Student: The target is the protein NrdI, from the Terrabacteria group.

Target sequence: MKVVYASRTGNVESIVNRLGVADPIQIETGGEEVHEDYILFTYTDGYGDVPVEVDDFLAANAKNLKGVVVSGDTSYGEAFCGAGSVIAEQYGVPVLYKVENEGSDDDIAQIKKVIA

Starting minibinder sequence: QRFSPDMTREETLRRLEEGAARARGDEAAKRAFFREVREAAREMLRASGRDPAKLARRKEFPDLRDEALGLRQQ

Predicted starting complex, target first:
């Protein structure tokens, strides 16, 4: 399964690196393309929003999206990992895992199982 | 208040702090300002194209926004 990710503060990049997946695609501009089934890893922006570069990417690459793994900060309460719910609702895909910041080793083990 | 990748970090932060000050003490106003500046970030991203210097300023913008609003970075 192809991994596509966006990272601002390094949390999502840390998760993806620790997964050891081959050739992940990083979203930098939103103009990146993917032509195979993929799982999106994203952070949450502010009050539970999808990052703007992720919005632009998904608008052009929605067909092959199969699920989302989302990072956030529990200090946001109900908005924690809210980007995941927004994407899931808009594109009809599951939220596969919610993780706080860069996640624990247990989180990485669980994520490996859900993206397998 | 419009933002661009050509503005200095100091100018950007000053304008963000002015907007955040107007929203102080009102969570609905803070959320509205956040959404306004988030859309400005989208415009800034598109205006940056593939110019490395403009992309670097665009990447800095969410940090300055969160600093001005007192939000935790995610």

Tutor: All the structures and effects here are computed predictions, judged at the binding interface, and none is measured.

Student: The first step mutates the binder with R42A in helix 2 and Q73M in the C-terminal loop. What happens?

Tutor: The design is far less likely to bind, by the model. Originally, R42 forms salt bridges with target D55 and D56 and rests against target V52, while Q73 touches target T9. Alanine cannot supply that charge, but the mutant has no reliable placement on the target, so neither mutation can be singled out.

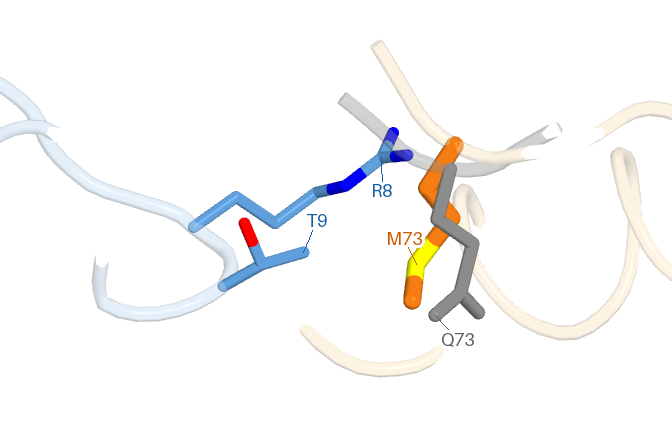
Q73M near target R8 and T9, with the old side chain gray, the new one orange and target residues blue. The close-ups each come from a single predicted structure, whose polar contacts are dashed; only those that persist from model to model count as bonds in the text.

Student: What about R46E in helix 2 with D63N in helix 3?

Tutor: Predicted binding is much weaker than at the start. R46 pairs with target D56, whereas glutamate, negative like D56, finds no lasting partner. D63N reduces a salt bridge with target R8 to a hydrogen bond. Losing these charge pairs probably outweighs new contacts elsewhere, such as binder K30 reaching target Y47.

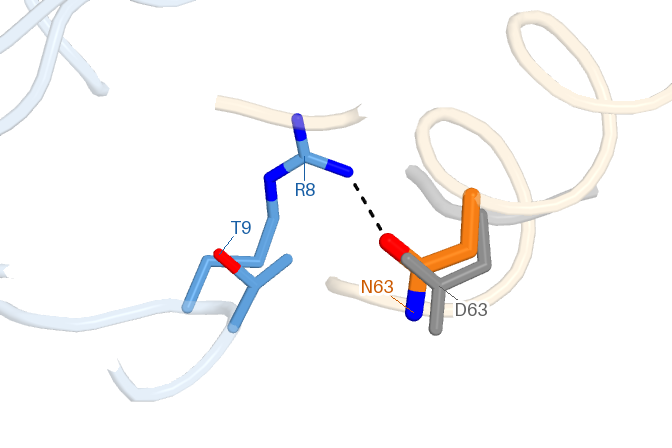
D63N beside target R8 and T9.

Student: And L45N with R46L, both in helix 2?

Tutor: Predicted affinity decreases. L45 nestles against target T29, V52 and E53. Asparagine keeps the V52 contact and hydrogen bonds to target D56 and the T29 backbone, but offers less nonpolar surface. Leucine at 46 only grazes D56, so the missing salt bridge may contribute too.

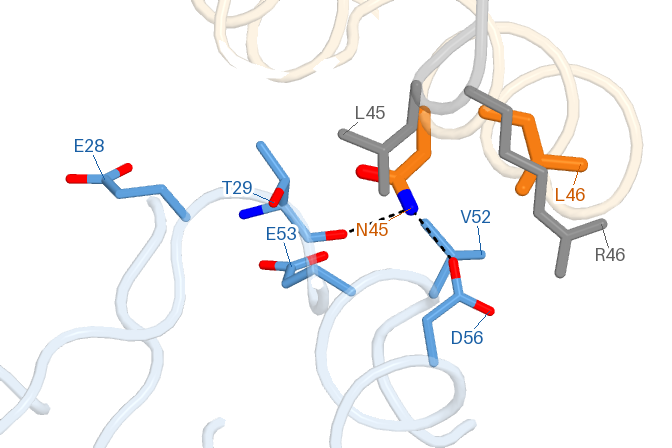
L45N and R46L with target E28, T29, V52, E53 and D56.

Student: The next step combines F34Y in helix 2 with R58Y and E67R in helix 3. How does it fare?

Tutor: Predicted affinity increases greatly, making this the best design so far, and all three mutations carry forward. Like phenylalanine, Y34 lies against target G46 and Y47, but it trades contact with target D45 for D49, to which it hydrogen bonds. Y58 replaces a salt bridge to target E53 with a hydrogen bond. Position 67 has no consistent target contact before or after. The added hydroxyl at 34 is a plausible contributor, though the mutations share the credit.

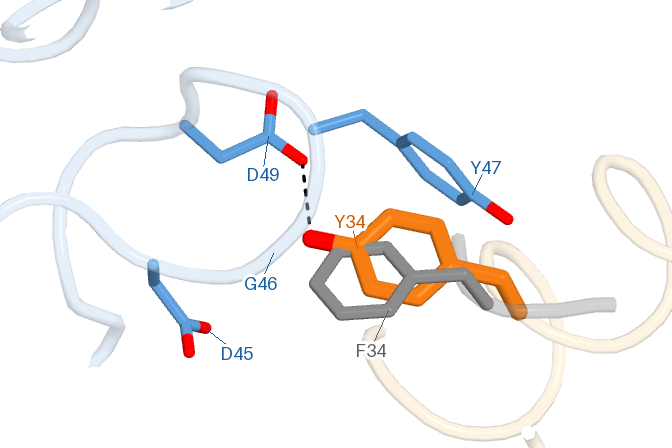
F34Y among target D45, G46, Y47 and D49.

Student: From there, what do R31I and Y34F in helix 2 do, along with Q74N at the C-terminus?

Tutor: Together they are predicted to be harmful. Position 31 still touches target Y47, but F34 loses the hydrogen bond to target D49. The shorter N74 gives up bonds to the backbone of target G46 and D73, finding others with target N11, S71, G72 and N101. New hydrogen bonds evidently need not repay old ones.

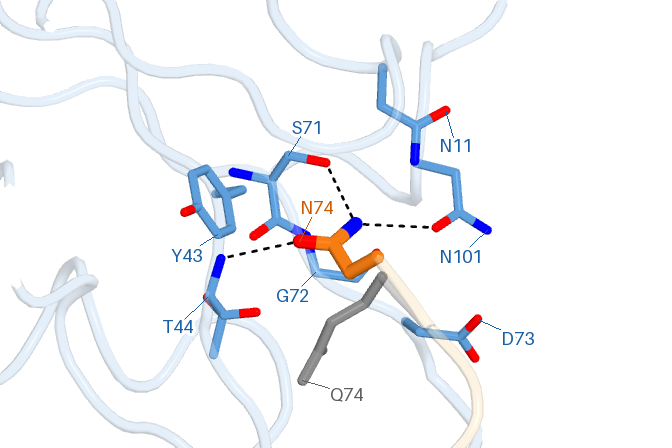
Q74N with target N11, T44, S71, G72, D73 and N101.

Student: Suppose Y34F comes with R38L in helix 2 and K59L in helix 3?

Tutor: Predicted binding is far weaker. In the best design so far, R38 forms salt bridges with target D45, D49 and D55 and hydrogen bonds to the backbone of target V50. Leucine merely leans on D49. K59L removes a salt bridge to target E28, and Y34F again loses its D49 bond. This acidic surface seems poorly served by nonpolar replacements.

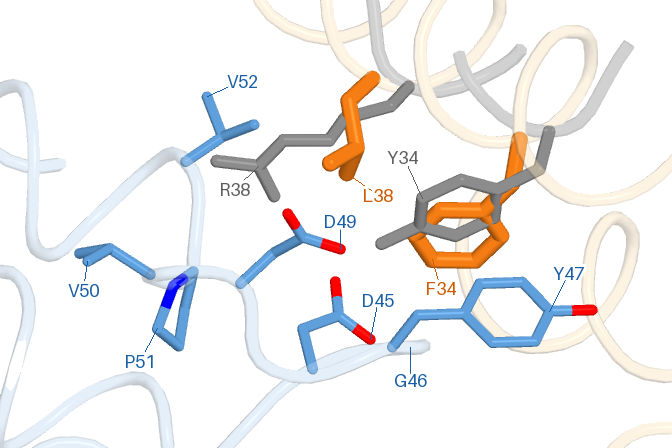
R38L and Y34F near target D45, Y47, D49, V50 and V52.

Student: How about R46V with L71K, in the terminal loop?

Tutor: Predicted affinity decreases sharply. Valine loses the salt bridge to target D56, although binder R50 takes up that partner. L71 rests on target Y47, while lysine hydrogen bonds to it and touches target Y76. Meanwhile, binder Y34 loses target D49 and binder R38 loses target D45, so the cost may extend beyond the mutated sites.

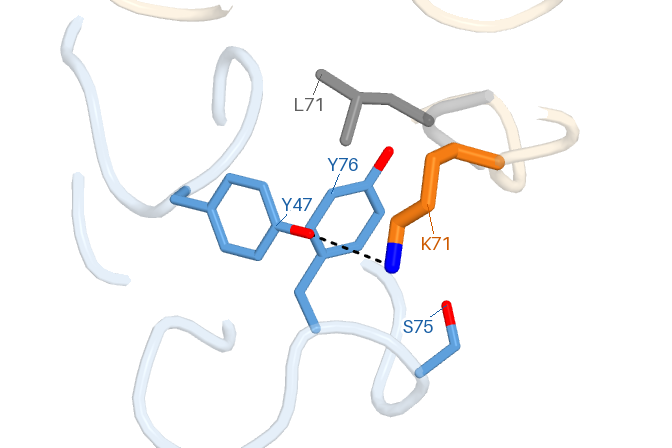
L71K beside target Y47, S75 and Y76.

Student: What does L55V in helix 3 do alongside Q74N?

Tutor: That design is less likely to bind, by the model. The smaller valine preserves leucine's contact with target T29. N74 again shifts toward target S71, G72 and N101 and loses contact with target Y76. The terminus shows the bigger change, though this step cannot separate the mutations.

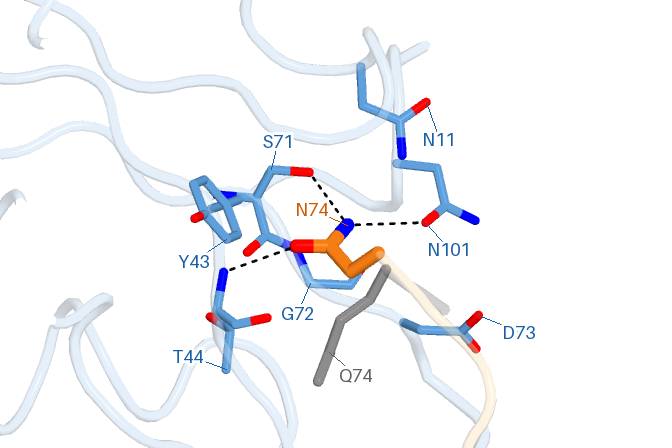
Q74N among target T44, S71, G72, D73 and N101.

Student: And A41L alone, in helix 2?

Tutor: It is predicted to be harmless, with about the same result, and is not kept. Alanine has no regular target contact, and leucine only brushes target V52, apparently burying too little surface to matter.

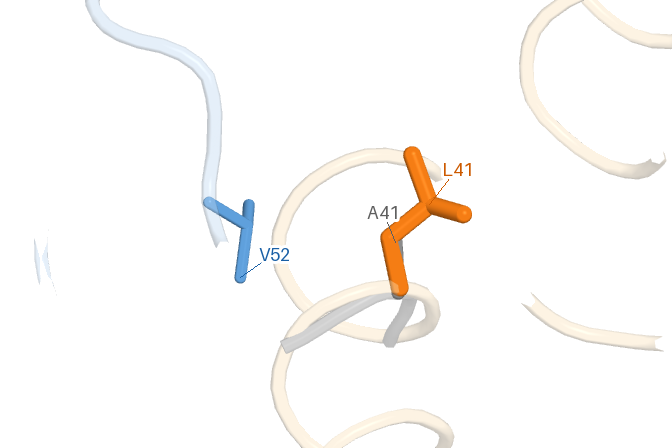
A41L next to target V52.

Student: What happens with Y34H?

Tutor: Predicted binding becomes much weaker. Histidine stays against target G46 and Y47 but loses both packing and hydrogen bonding with target D49. Binder R38 also loses its salt bridge to target D45. The smaller ring probably cannot span this patch as tyrosine does.

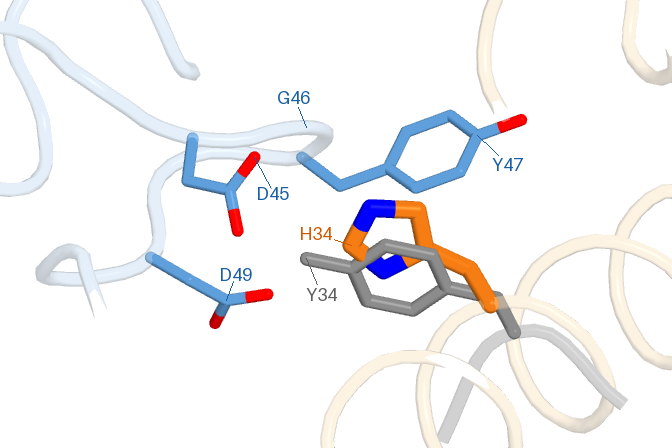
Y34H with target D45, G46, Y47 and D49.

Student: What about Y34W and R42M, with R72I in the terminal loop?

Tutor: By the model, this design is much less likely to bind. Beforehand, Y34 bonds to target D49, R42 touches target V52, and R72 pairs with target D73 and contacts target Y76. Tryptophan's bulk or the lost charges could be responsible, but the mutant's placement is too uncertain to tell.

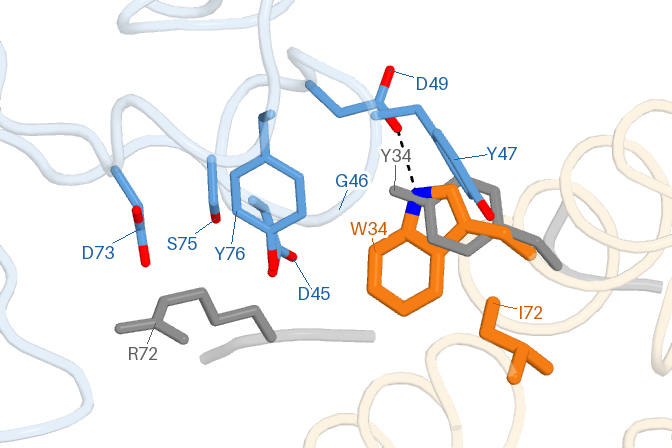
Y34W and R72I with target D45, Y47, D49, D73 and Y76.

Student: And Y34H with R38P and Q73N?

Tutor: The combination is predicted to be very harmful. H34 again lacks the bond to target D49. P38 loses arginine's salt bridges and only skims target D49 and V52. Proline also lacks a backbone amide hydrogen and may distort helix 2. N73 retains the contact with target T9.

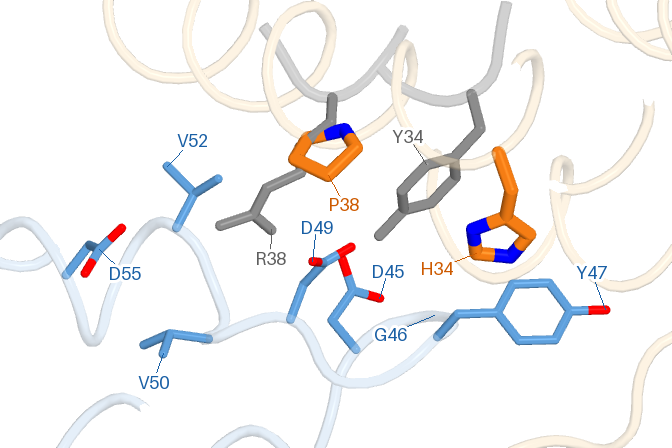
R38P and Y34H near target D45, Y47, D49, V52 and D55.

Student: What does Q74N do by itself?

Tutor: Predicted affinity decreases. Glutamine bonds to the backbone of target T44, G46 and D73 and lies against target Y76. Of these, asparagine keeps only the T44 bond, turning toward target N11, S71, G72 and N101. With the mutation isolated, the likely lesson is that glutamine's extra methylene gives a reach better suited to this site.

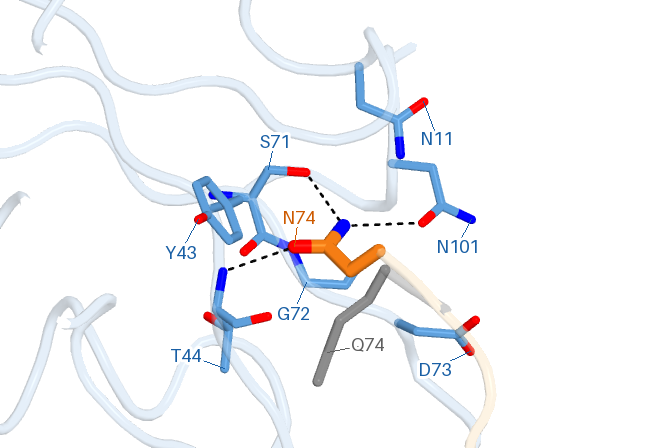
Q74N near target N11, T44, S71, G72, D73 and N101.

Student: How does R65K in helix 3 turn out?

Tutor: Predicted binding is weaker. Both side chains form a salt bridge with target D45, and lysine even avoids arginine's closeness to the like-charged target R8. The contacts don't explain this result.

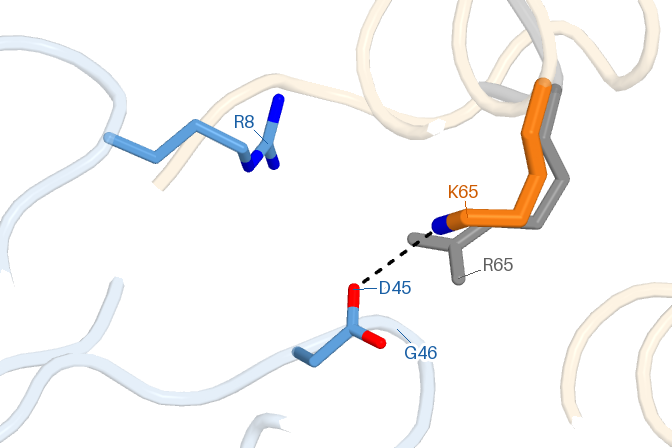
R65K beside target R8, D45 and G46.

Student: What if K59E accompanies Q74N?

Tutor: There is a large decrease in predicted affinity. N74 rearranges as before, while K59E replaces the salt bridge to target E28 with neighboring negative charges. Since Q74N alone costs less, the charge reversal probably accounts for the extra harm.

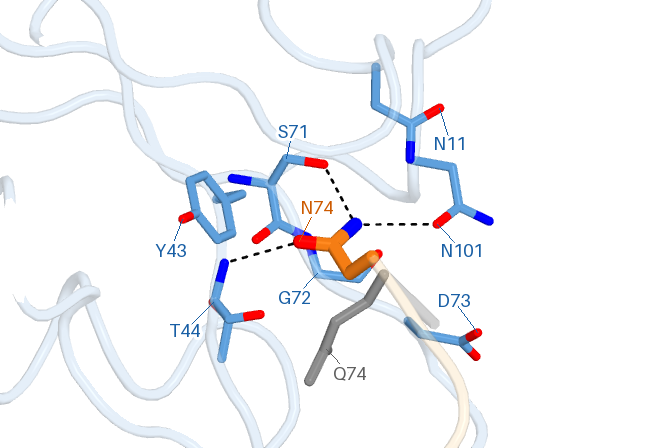
Q74N with target Y43, T44, S71, G72, D73 and N101.

Student: And K30M with A41V, both in helix 2?

Tutor: These are predicted to be strongly harmful. Either side chain at 30 hardly reaches target Y47, and V41 just grazes target V52, so local contacts explain little. Farther away, binder Q74 loses hydrogen bonds to target T9 and T44 while gaining one to target C81, suggesting an indirect effect.

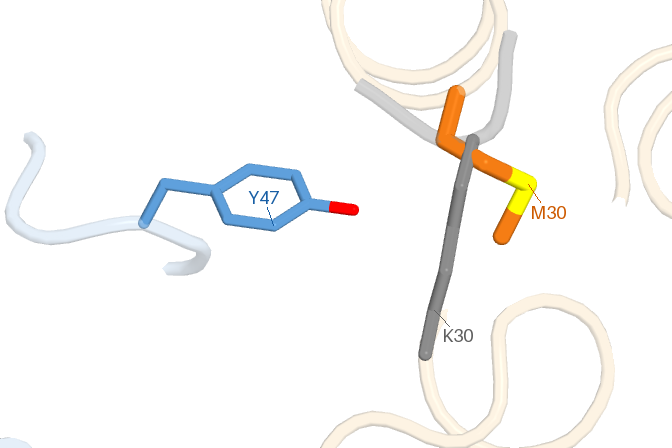
K30M near target Y47.

Student: What comes of P62Q in helix 3?

Tutor: Predicted binding is stronger, so P62Q joins the best design so far. Both residues lie against target R8, and binder L55 gains contact with target E28. Removing proline may let the helix settle more comfortably against the target.

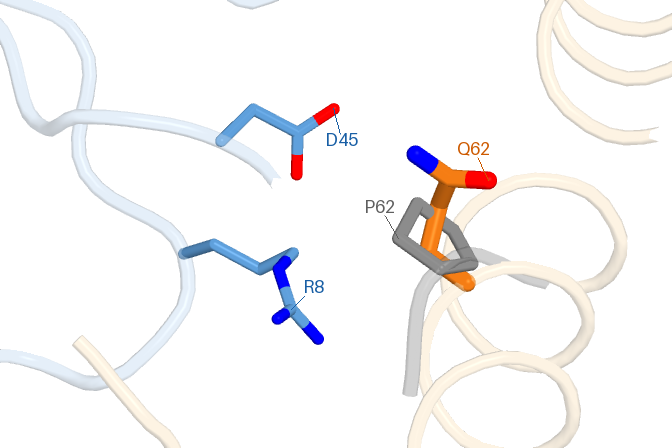
P62Q with target R8 and D45.

Student: Building on that, what about E60D and Q62G in the same helix?

Tutor: Predicted affinity increases, and both mutations are kept. Position 60 has no persistent target contact either way. G62 replaces side-chain packing with a hydrogen bond from its backbone to target R8. Binder K59 gains contacts with target S7 and R8, and Y58 settles against target E53, although R42 loses a salt bridge to target D55. Glycine may permit a closer approach, but its effect is not separated from E60D.

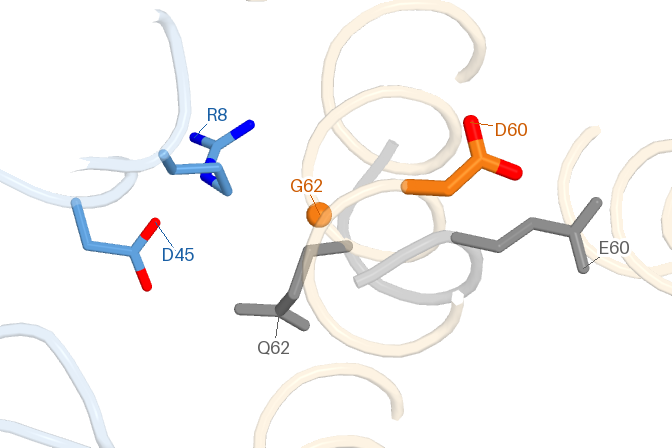
Q62G and E60D with target R8 and D45.

Student: Which design is best overall?

Tutor: That one, which differs from the start by F34Y, R58Y, E60D, P62G and E67R. Its predicted binding is far stronger than the starting design's, and its interface is modelled with confidence.

Final sequence: QRFSPDMTREETLRRLEEGAARARGDEAAKRAFYREVREAAREMLRASGRDPAKLARYKDFGDLRDRALGLRQQ

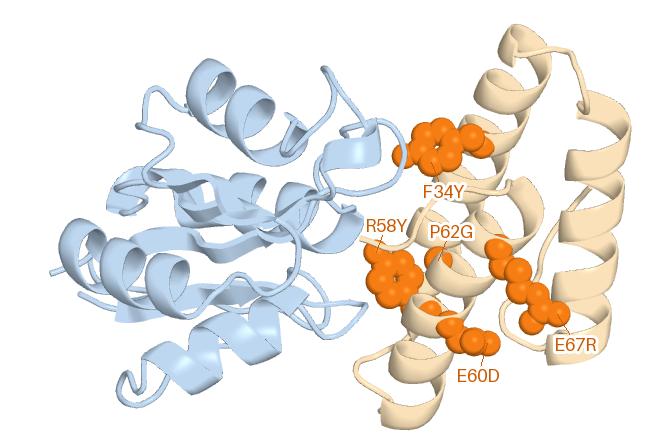
The whole final complex, with the target pale blue, the binder pale orange and side chains that differ from the start as orange spheres.

Student: So what does this target want from a binder?

Tutor: The predictions favor positive side chains facing its acidic residues: binder R38 at target D45 and D55, R46 at target D56, K59 at target E28, and arginine over lysine at 65 beside target D45. The best design also keeps R72 paired with target D73, acidic D63 and D66 around target R8, and nonpolar L45 and L55 against target T29.

They favor tyrosine at binder position 34, spanning target G46, Y47 and D49, and glutamine at 74, reaching the target's loop backbones. In helix 3, tyrosine at 58 and glycine at 62 belong to favored combinations, though neither is tested alone.

The clearest things to avoid, from single mutations, are histidine at 34, proline at 62, lysine at 65 and asparagine at 74. Combined mutations also argue against removing or reversing the positive charges at 38, 42, 46 and 59.